# Substitutions in an antibody Fv against a cystatin-B-like protein

The target is a cystatin-B-like protein from the red-bellied piranha, Pygocentrus nattereri.

Target sequence: MTTMCSRPNTANQNIQTYCDEVKPRVDSRTGKTHDVFIAKTYITKPGDQTVYLVKVHVGGDTYYHVKLMKNPAALWNKAVLQSTQIGMKLNDPLQF

The site combines a helix bearing the positively charged R25 and R29, a strand surface formed by M69, V80 and Q82, and a loop displaying the hydrophobic L75 and W76, with K78 nearby.

The binder is an antibody Fv with this starting sequence: VH: EVKLLESGPGLVAPSESLSITCTISGFSLTDYPVSWIRQPPGKGLEWLGVINPDGRTHFNSLFKSRLSITRDNSKSQVFLEMDSLQTDDTAMYYCAKHSKRGYLDYWGQGTSVTVSS VL: EIVMTQSPKFMSTSIGDRVNITCKATQNIIDQLTWYQQKPGQSPQALIFLADERQTGVPARFTGSGSGTDFTLTINNVKSEDLADYFCLQTLSDRLTFGSGTKLEIK

The two are predicted to dock like this:
Amino acid sequence: MTTMCSRPNTANQNIQTYCDEVKPRVDSRTGKTHDVFIAKTYITKPGDQTVYLVKVHVGGDTYYHVKLMKNPAALWNKAVLQSTQIGMKLNDPLQF
Amino acid sequence: EVKLLESGPGLVAPSESLSITCTISGFSLTDYPVSWIRQPPGKGLEWLGVINPDGRTHFNSLFKSRLSITRDNSKSQVFLEMDSLQTDDTAMYYCAKHSKRGYLDYWGQGTSVTVSS
Amino acid sequence: EIVMTQSPKFMSTSIGDRVNITCKATQNIIDQLTWYQQKPGQSPQALIFLADERQTGVPARFTGSGSGTDFTLTINNVKSEDLADYFCLQTLSDRLTFGSGTKLEIK
Repeated sequence: MTTMCSRPNTANQNIQTYCDEVKPRVDSRTGKTHDVFIAKTYITKPGDQTVYLVKVHVGGDTYYHVKLMKNPAALWNKAVLQSTQIGMKLNDPLQF
Repeated sequence: EVKLLESGPGLVAPSESLSITCTISGFSLTDYPVSWIRQPPGKGLEWLGVINPDGRTHFNSLFKSRLSITRDNSKSQVFLEMDSLQTDDTAMYYCAKHSKRGYLDYWGQGTSVTVSS
Repeated sequence: EIVMTQSPKFMSTSIGDRVNITCKATQNIIDQLTWYQQKPGQSPQALIFLADERQTGVPARFTGSGSGTDFTLTINNVKSEDLADYFCLQTLSDRLTFGSGTKLEIK
């Protein structure tokens, strides 16, 4: 038995808040206004700064993988969008 | 309408302390950070520090030993204190509001401080 | 500390010209860069935030570009009211740093 399966964490209100903070930039970069923007699951990258990779439902069967950074020592609390991977499906794995 | 207004002493003797008051309206200090910035005559801008909505402060390391930033939420006021002024502390001093995007979106008109005997 | 190096320091241009002002960061700041205009005797006003988004009320002839460490403010069709100092601000780190500034003179 060699299969290792890390389950992503279920998104909570904090993760949804981070996604909402970066949503305007996601809208701008994709040229769409997303009426549905719901964080489902996420993973984190270990290190000095917390990087979140979040599976975001954007309507229908379409998901984005949104990479964002939360700077713990910075000025009042903003999540910083690093990248958006579009065209994902529910079962596409979150991978850094 | 968002407004910020600085009020300071104008003239300060060397080695003395500076106190400046920023009076704000149109937003709450518990919702948005406020920063202090200065601009020496004919020179660029220097960020001094910030007070966050939760009351915690962060200072530019070049000034941190001389600075204090406090507030009175009931009066909608932020206070800058700076110790041990020298002539090169002569500058226009501004307070500014942070947007939710992190940048300084509203600035006061500034108050001029001259450090001179 | 993230140092913001701005060029040119001084620029003299004519009405109708196109002007480019650059900021370079010593570290990757992603898109956390804001351009400010400071007209003589006034406090700074934001022009462009997030490297390329115009602040409300800013004419379309002001555009921003770049990401990472290299950023450009472009002023197309320069007008007499564009006489000002221009500077950038990075807000990625917990110590905000401004660019050194560019003085724009209109001939």

Numbering runs sequentially along each chain. Binder residues are marked heavy or light, and unmarked residues belong to the target. At the outset, the heavy chain meets L75 and W76, while the light chain covers the helix, the strands and part of the loop. All structures and binding effects described here are computed predictions, not measurements.

## 1. Heavy positions 54, 57, 99 and 102

The first variant makes four heavy-chain substitutions: D to K at position 54, T to K at 57, S to T at 99 and G to A at 102. Predicted binding is improved. Heavy G102 only grazes L75 and K78, whereas the alanine packs against W76. The other new residues make no lasting target contact, although heavy H58 and light D94 now rest against L75.

A methyl group against the tryptophan ring is a plausible gain, but no substitution is tested alone. All four enter the working design.

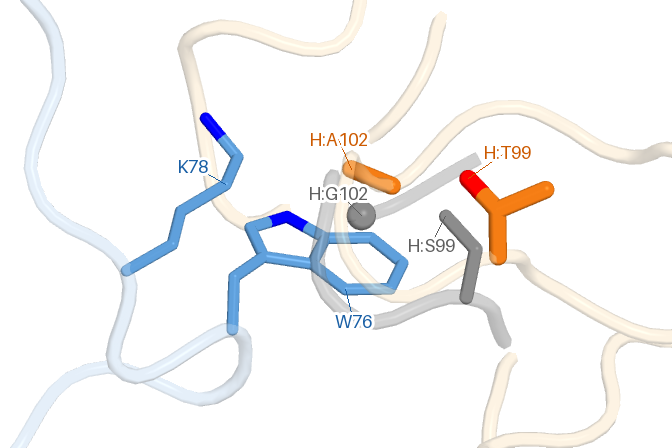
Heavy G to A at 102 and S to T at 99 are shown with target W76 and K78, with old side chains gray, new ones orange and target residues blue. Here and below, any dashes link polar atoms that lie close in one sampled model; a bond that most other predictions lack is treated as absent in the text.

## 2. Light position 30

Changing I to L at light position 30 has a negative predicted effect. Isoleucine lies against M69 and Q82, while leucine keeps only Q82. The two side chains are equal in size but branch at different carbons, so the loss probably reflects shape. The working design keeps isoleucine.

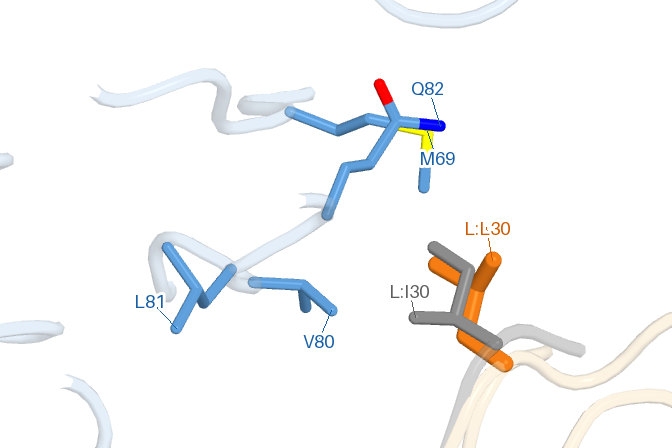
Light I to L at 30 is shown beside target M69, V80, L81 and Q82.

## 3. Light position 94

With D to F at light position 94, predicted binding is reduced. Aspartate sits against A74 and L75 and hydrogen-bonds to the L75 backbone. Phenylalanine contacts A73 and L75 and forms a backbone-to-backbone bond with A73. The heavy chain's contacts also rearrange, with heavy P33 and H98 replacing heavy N52 and H58 against L75.

The ring cannot reproduce the aspartate's hydrogen bond, which may help position the target loop. Aspartate stays.

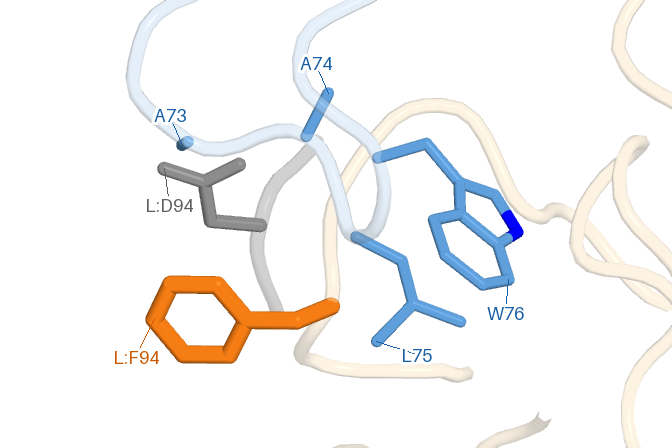
Light D to F at 94 appears with target A73, A74, L75 and W76.

## 4. Light position 94

The substitution D to T at light position 94 gives reduced predicted binding. Threonine bonds to the backbone of A73 instead of L75 and gives up the packing on A74 and L75. Heavy N52 and H58 again lose L75, and light Q32 loses its hydrogen bond to K78.

Since neither an aromatic nor a small polar replacement matches it, aspartate seems to offer a particular bonding geometry, and it is retained.

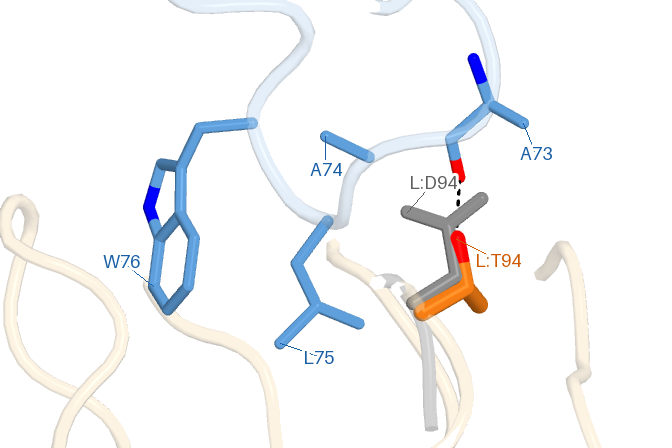
Light D to T at 94 is drawn with target A73, A74, L75 and W76.

## 5. Light position 92

For L to K at light position 92, the predicted effect is strongly negative. Leucine rests on V80, whereas lysine lies against M69, and the bond from light Q32 to K78 disappears. A likely explanation is that lysine gives up a hydrophobic fit while bringing positive charge near K78. Leucine remains in place.

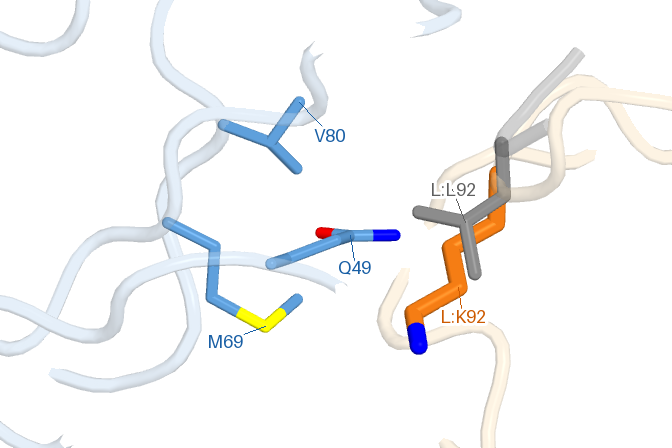
Light L to K at 92 is shown among target Q49, M69 and V80.

## 6. Heavy positions 33, 50, 58 and 101

This variant combines P to I at heavy position 33, V to F at 50, H to S at 58 and R to W at 101. Predicted binding is reduced. Heavy I33 adds L75 to the proline's contact with W76, but heavy F50 keeps only L75 where valine also reaches W76. Heavy S58 loses the histidine's contact with L75. Heavy W101 merely brushes P24, while arginine brushes K78 as well.

The fit around L75 and W76 may suffer, but the individual effects cannot be separated. None of the four is carried forward.

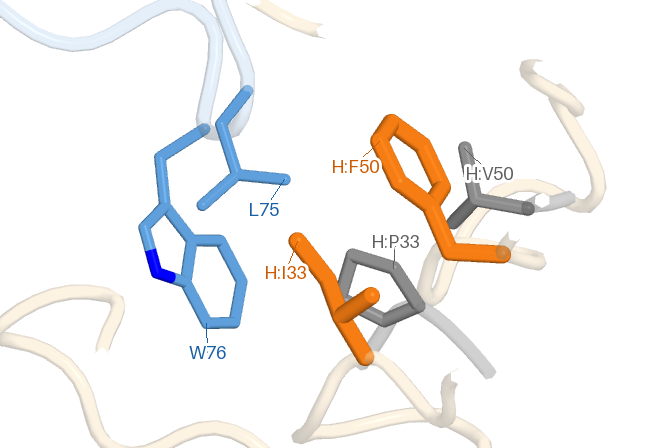
Heavy V to F at 50 and P to I at 33 appear with target L75 and W76.

## 7. Heavy position 101

On its own, R to L at heavy position 101 has a positive predicted effect. Arginine makes glancing contact with P24 and K78, and leucine with K78 only, so direct packing explains little. Elsewhere, heavy R56 gains a hydrogen bond to the A73 backbone, and the backbone of light T91 gains one to K78.

Removing a positive charge near K78 may let these groups settle together. Leucine joins the working design.

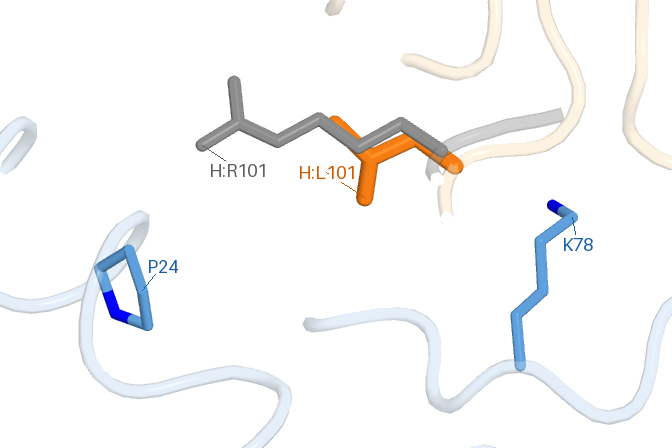
Heavy R to L at 101 is shown with target P24 and K78.

## 8. Heavy position 58

The substitution H to E at heavy position 58 improves predicted binding. Both side chains lie against L75, and the visible gain is a hydrogen bond from the backbone of light D94 to W76. Glutamate can pack through its methylene groups, and its flexibility may allow the target loop to seat better. It is carried forward.

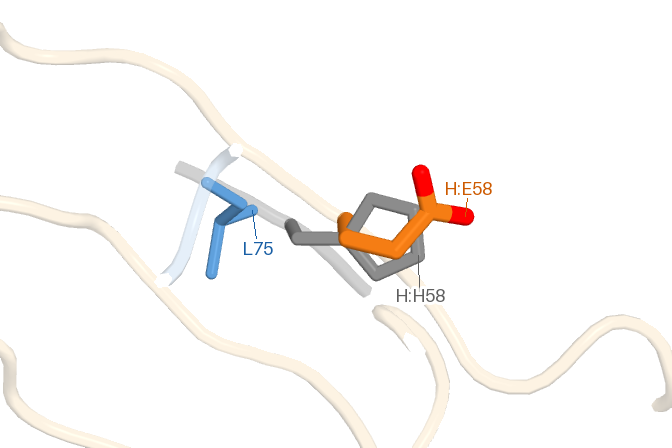
Heavy H to E at 58 is drawn beside target L75.

## 9. Light position 30

After I to W at light position 30, predicted binding is essentially unchanged. Isoleucine in the current working design touches M69, V80 and Q82, and tryptophan keeps M69 and Q82. Leucine loses M69 and fares worse in variant 2, so reaching M69 may matter more than side-chain size. Isoleucine is kept.

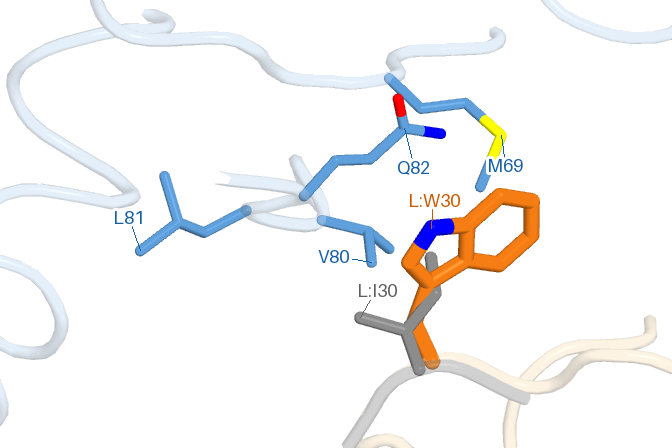
Light I to W at 30 appears with target M69, V80, L81 and Q82.

## 10. Heavy position 33

Substituting P to A at heavy position 33 has a roughly neutral predicted effect. Alanine contacts W76 as proline does, although heavy E58 loses touch with L75. A small nonpolar side chain appears sufficient here. Proline stays in the working design.

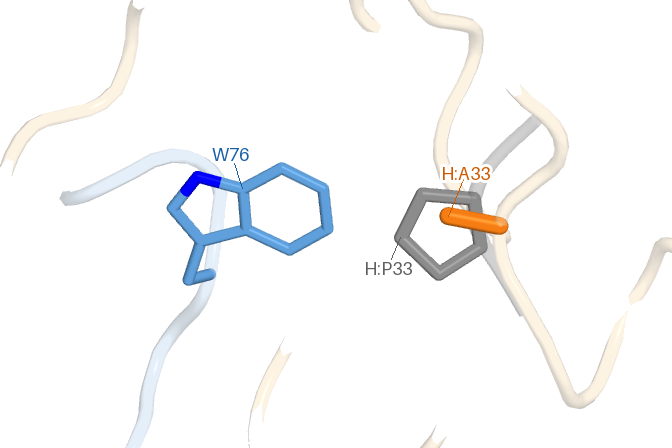
Heavy P to A at 33 is shown against target W76.

## 11. Heavy positions 54 and 101, light positions 31 and 92

The heavy chain takes K to M at position 54 and L to Y at 101, and the light chain takes D to Y at 31 and L to H at 92. Predicted binding is sharply reduced. The complex cannot be modelled reliably, so the new contacts are unknown.

In the working design, light D31 forms a salt bridge with R25, while the other three positions have marginal contact at most. Tyrosine cannot supply that negative charge, which is one possible cause among the four changes. The variant is set aside.

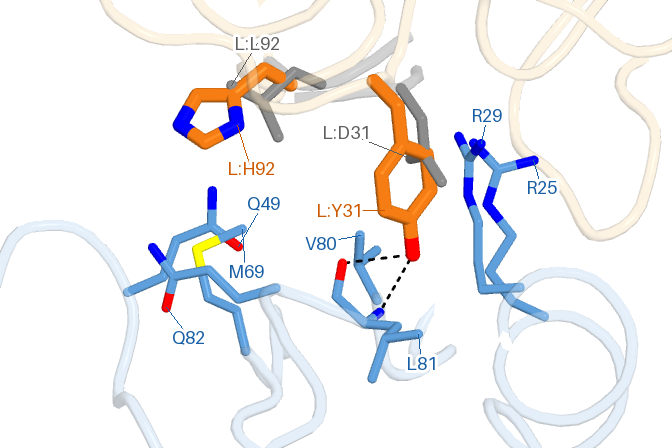
Light D to Y at 31 and L to H at 92 are drawn with target R25, R29, Q49, M69, V80, L81 and Q82.

## 12. Heavy positions 50, 52 and 101, light position 30

Here V to H at heavy position 50, N to M at heavy 52 and L to E at heavy 101 accompany I to V at light position 30. The predicted effect is strongly negative. Heavy H50 loses W76, and heavy M52 packs against L75 and W76 but lacks the asparagine's hydrogen bond to the L75 backbone. Heavy E101 has no stable contact, and light V30 loses V80.

The Fv also shifts on the target, gaining some loop contacts while losing others, including the bond from heavy R56 to A73. No single substitution can be blamed, and none is kept.

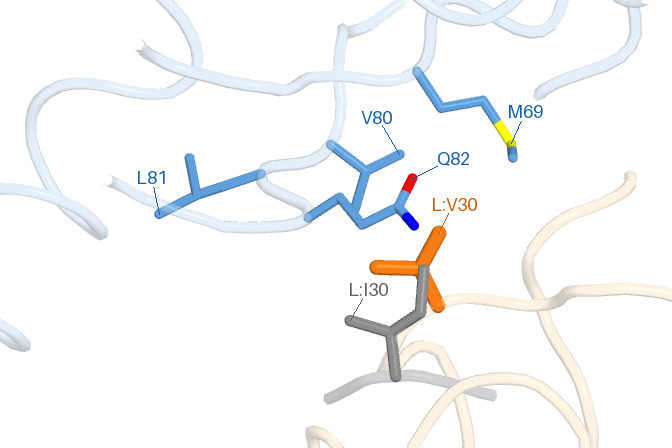
Light I to V at 30 is shown with target M69, V80, L81 and Q82.

## 13. Light position 55

Changing Q to E at light position 55 leaves predicted binding about the same. Neither residue steadily contacts the target, so the added charge probably has no partner. Glutamine is retained.

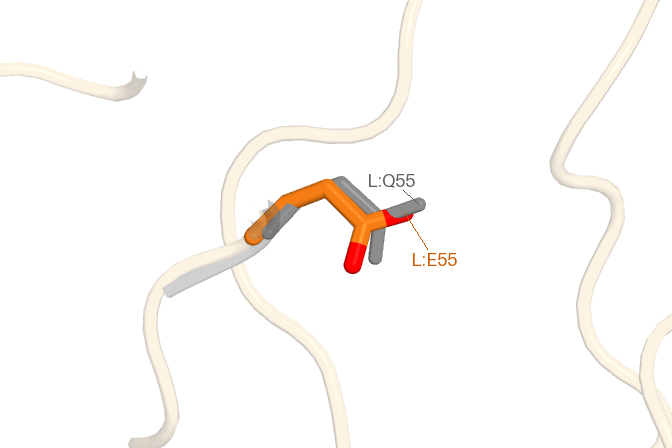
Light Q to E at 55 is shown, with no target residue close enough to draw.

## 14. Heavy position 58

With E to Y at heavy position 58, the predicted effect is negative. Tyrosine still touches L75, but heavy V50 loses W76 and heavy N52 loses its bond to the L75 backbone. The backbone bond of light T91 moves from K78 to W76.

Both histidine and tyrosine do less well than glutamate, suggesting that a rigid ring here hinders the seating of the loop. Glutamate stays.

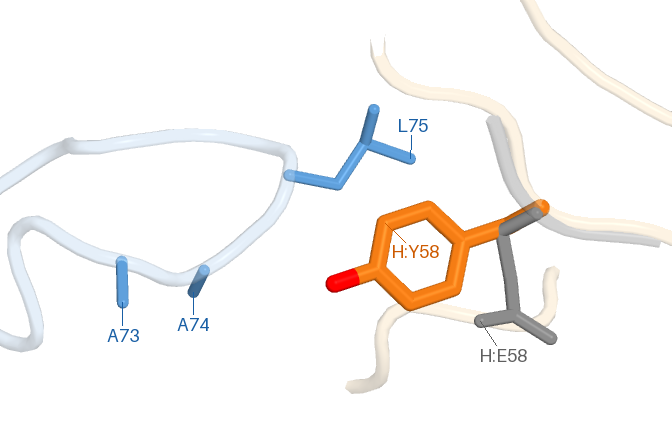
Heavy E to Y at 58 appears beside target A73, A74 and L75.

## 15. Light position 95

The charge reversal R to E at light position 95 leaves predicted binding effectively unchanged. Neither side chain holds a target contact. Light D52 loses its salt bridge to R29, apparently at little cost. The working design keeps arginine.

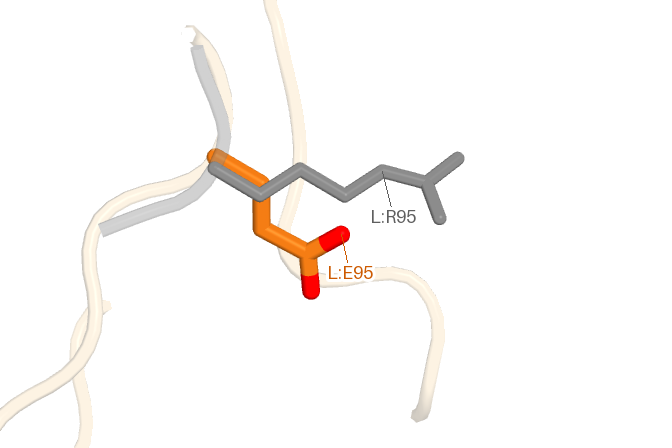
Light R to E at 95 is shown, with no target residue near enough to include.

## The final design and what the target favors

The best design is variant 8, which carries heavy K54, K57, E58, T99, L101 and A102 with the original light chain. Its predicted binding is greatly improved over the start, and its interface is modelled with confidence.

Final sequence: VH: EVKLLESGPGLVAPSESLSITCTISGFSLTDYPVSWIRQPPGKGLEWLGVINPKGRKEFNSLFKSRLSITRDNSKSQVFLEMDSLQTDDTAMYYCAKHTKLAYLDYWGQGTSVTVSS VL: EIVMTQSPKFMSTSIGDRVNITCKATQNIIDQLTWYQQKPGQSPQALIFLADERQTGVPARFTGSGSGTDFTLTINNVKSEDLADYFCLQTLSDRLTFGSGTKLEIK

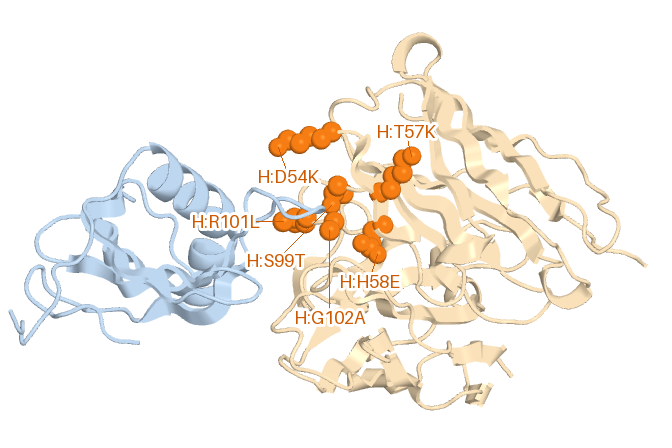
The final complex shows the target in pale blue and the binder in pale orange, with side chains that differ from the start as orange spheres.

The predictions favor a close fit around L75 and W76, supplied by heavy P33, V50, H98 and A102 together with light L96. Small nonpolar residues suit heavy 33 and may also suit heavy 50 and 102, which change only in combinations. Heavy N52 and R56 and light S93 and D94 add hydrogen bonds to the loop. Aspartate is preferred to phenylalanine or threonine at light 94, and glutamate to a ring at heavy 58.

Against the strands, the predictions favor leucine at light 92 and a hydrophobic residue at light 30 that reaches M69. Against the helix, the acidic light D31, D52 and E53 pair with R25, although none is tested alone, and extra negative charge away from the contacts brings no predicted gain. The changes to avoid are those that put positive charge at light 92 or heavy 101, near K78, or that trade hydrogen bonds to the target loop's backbone for added bulk.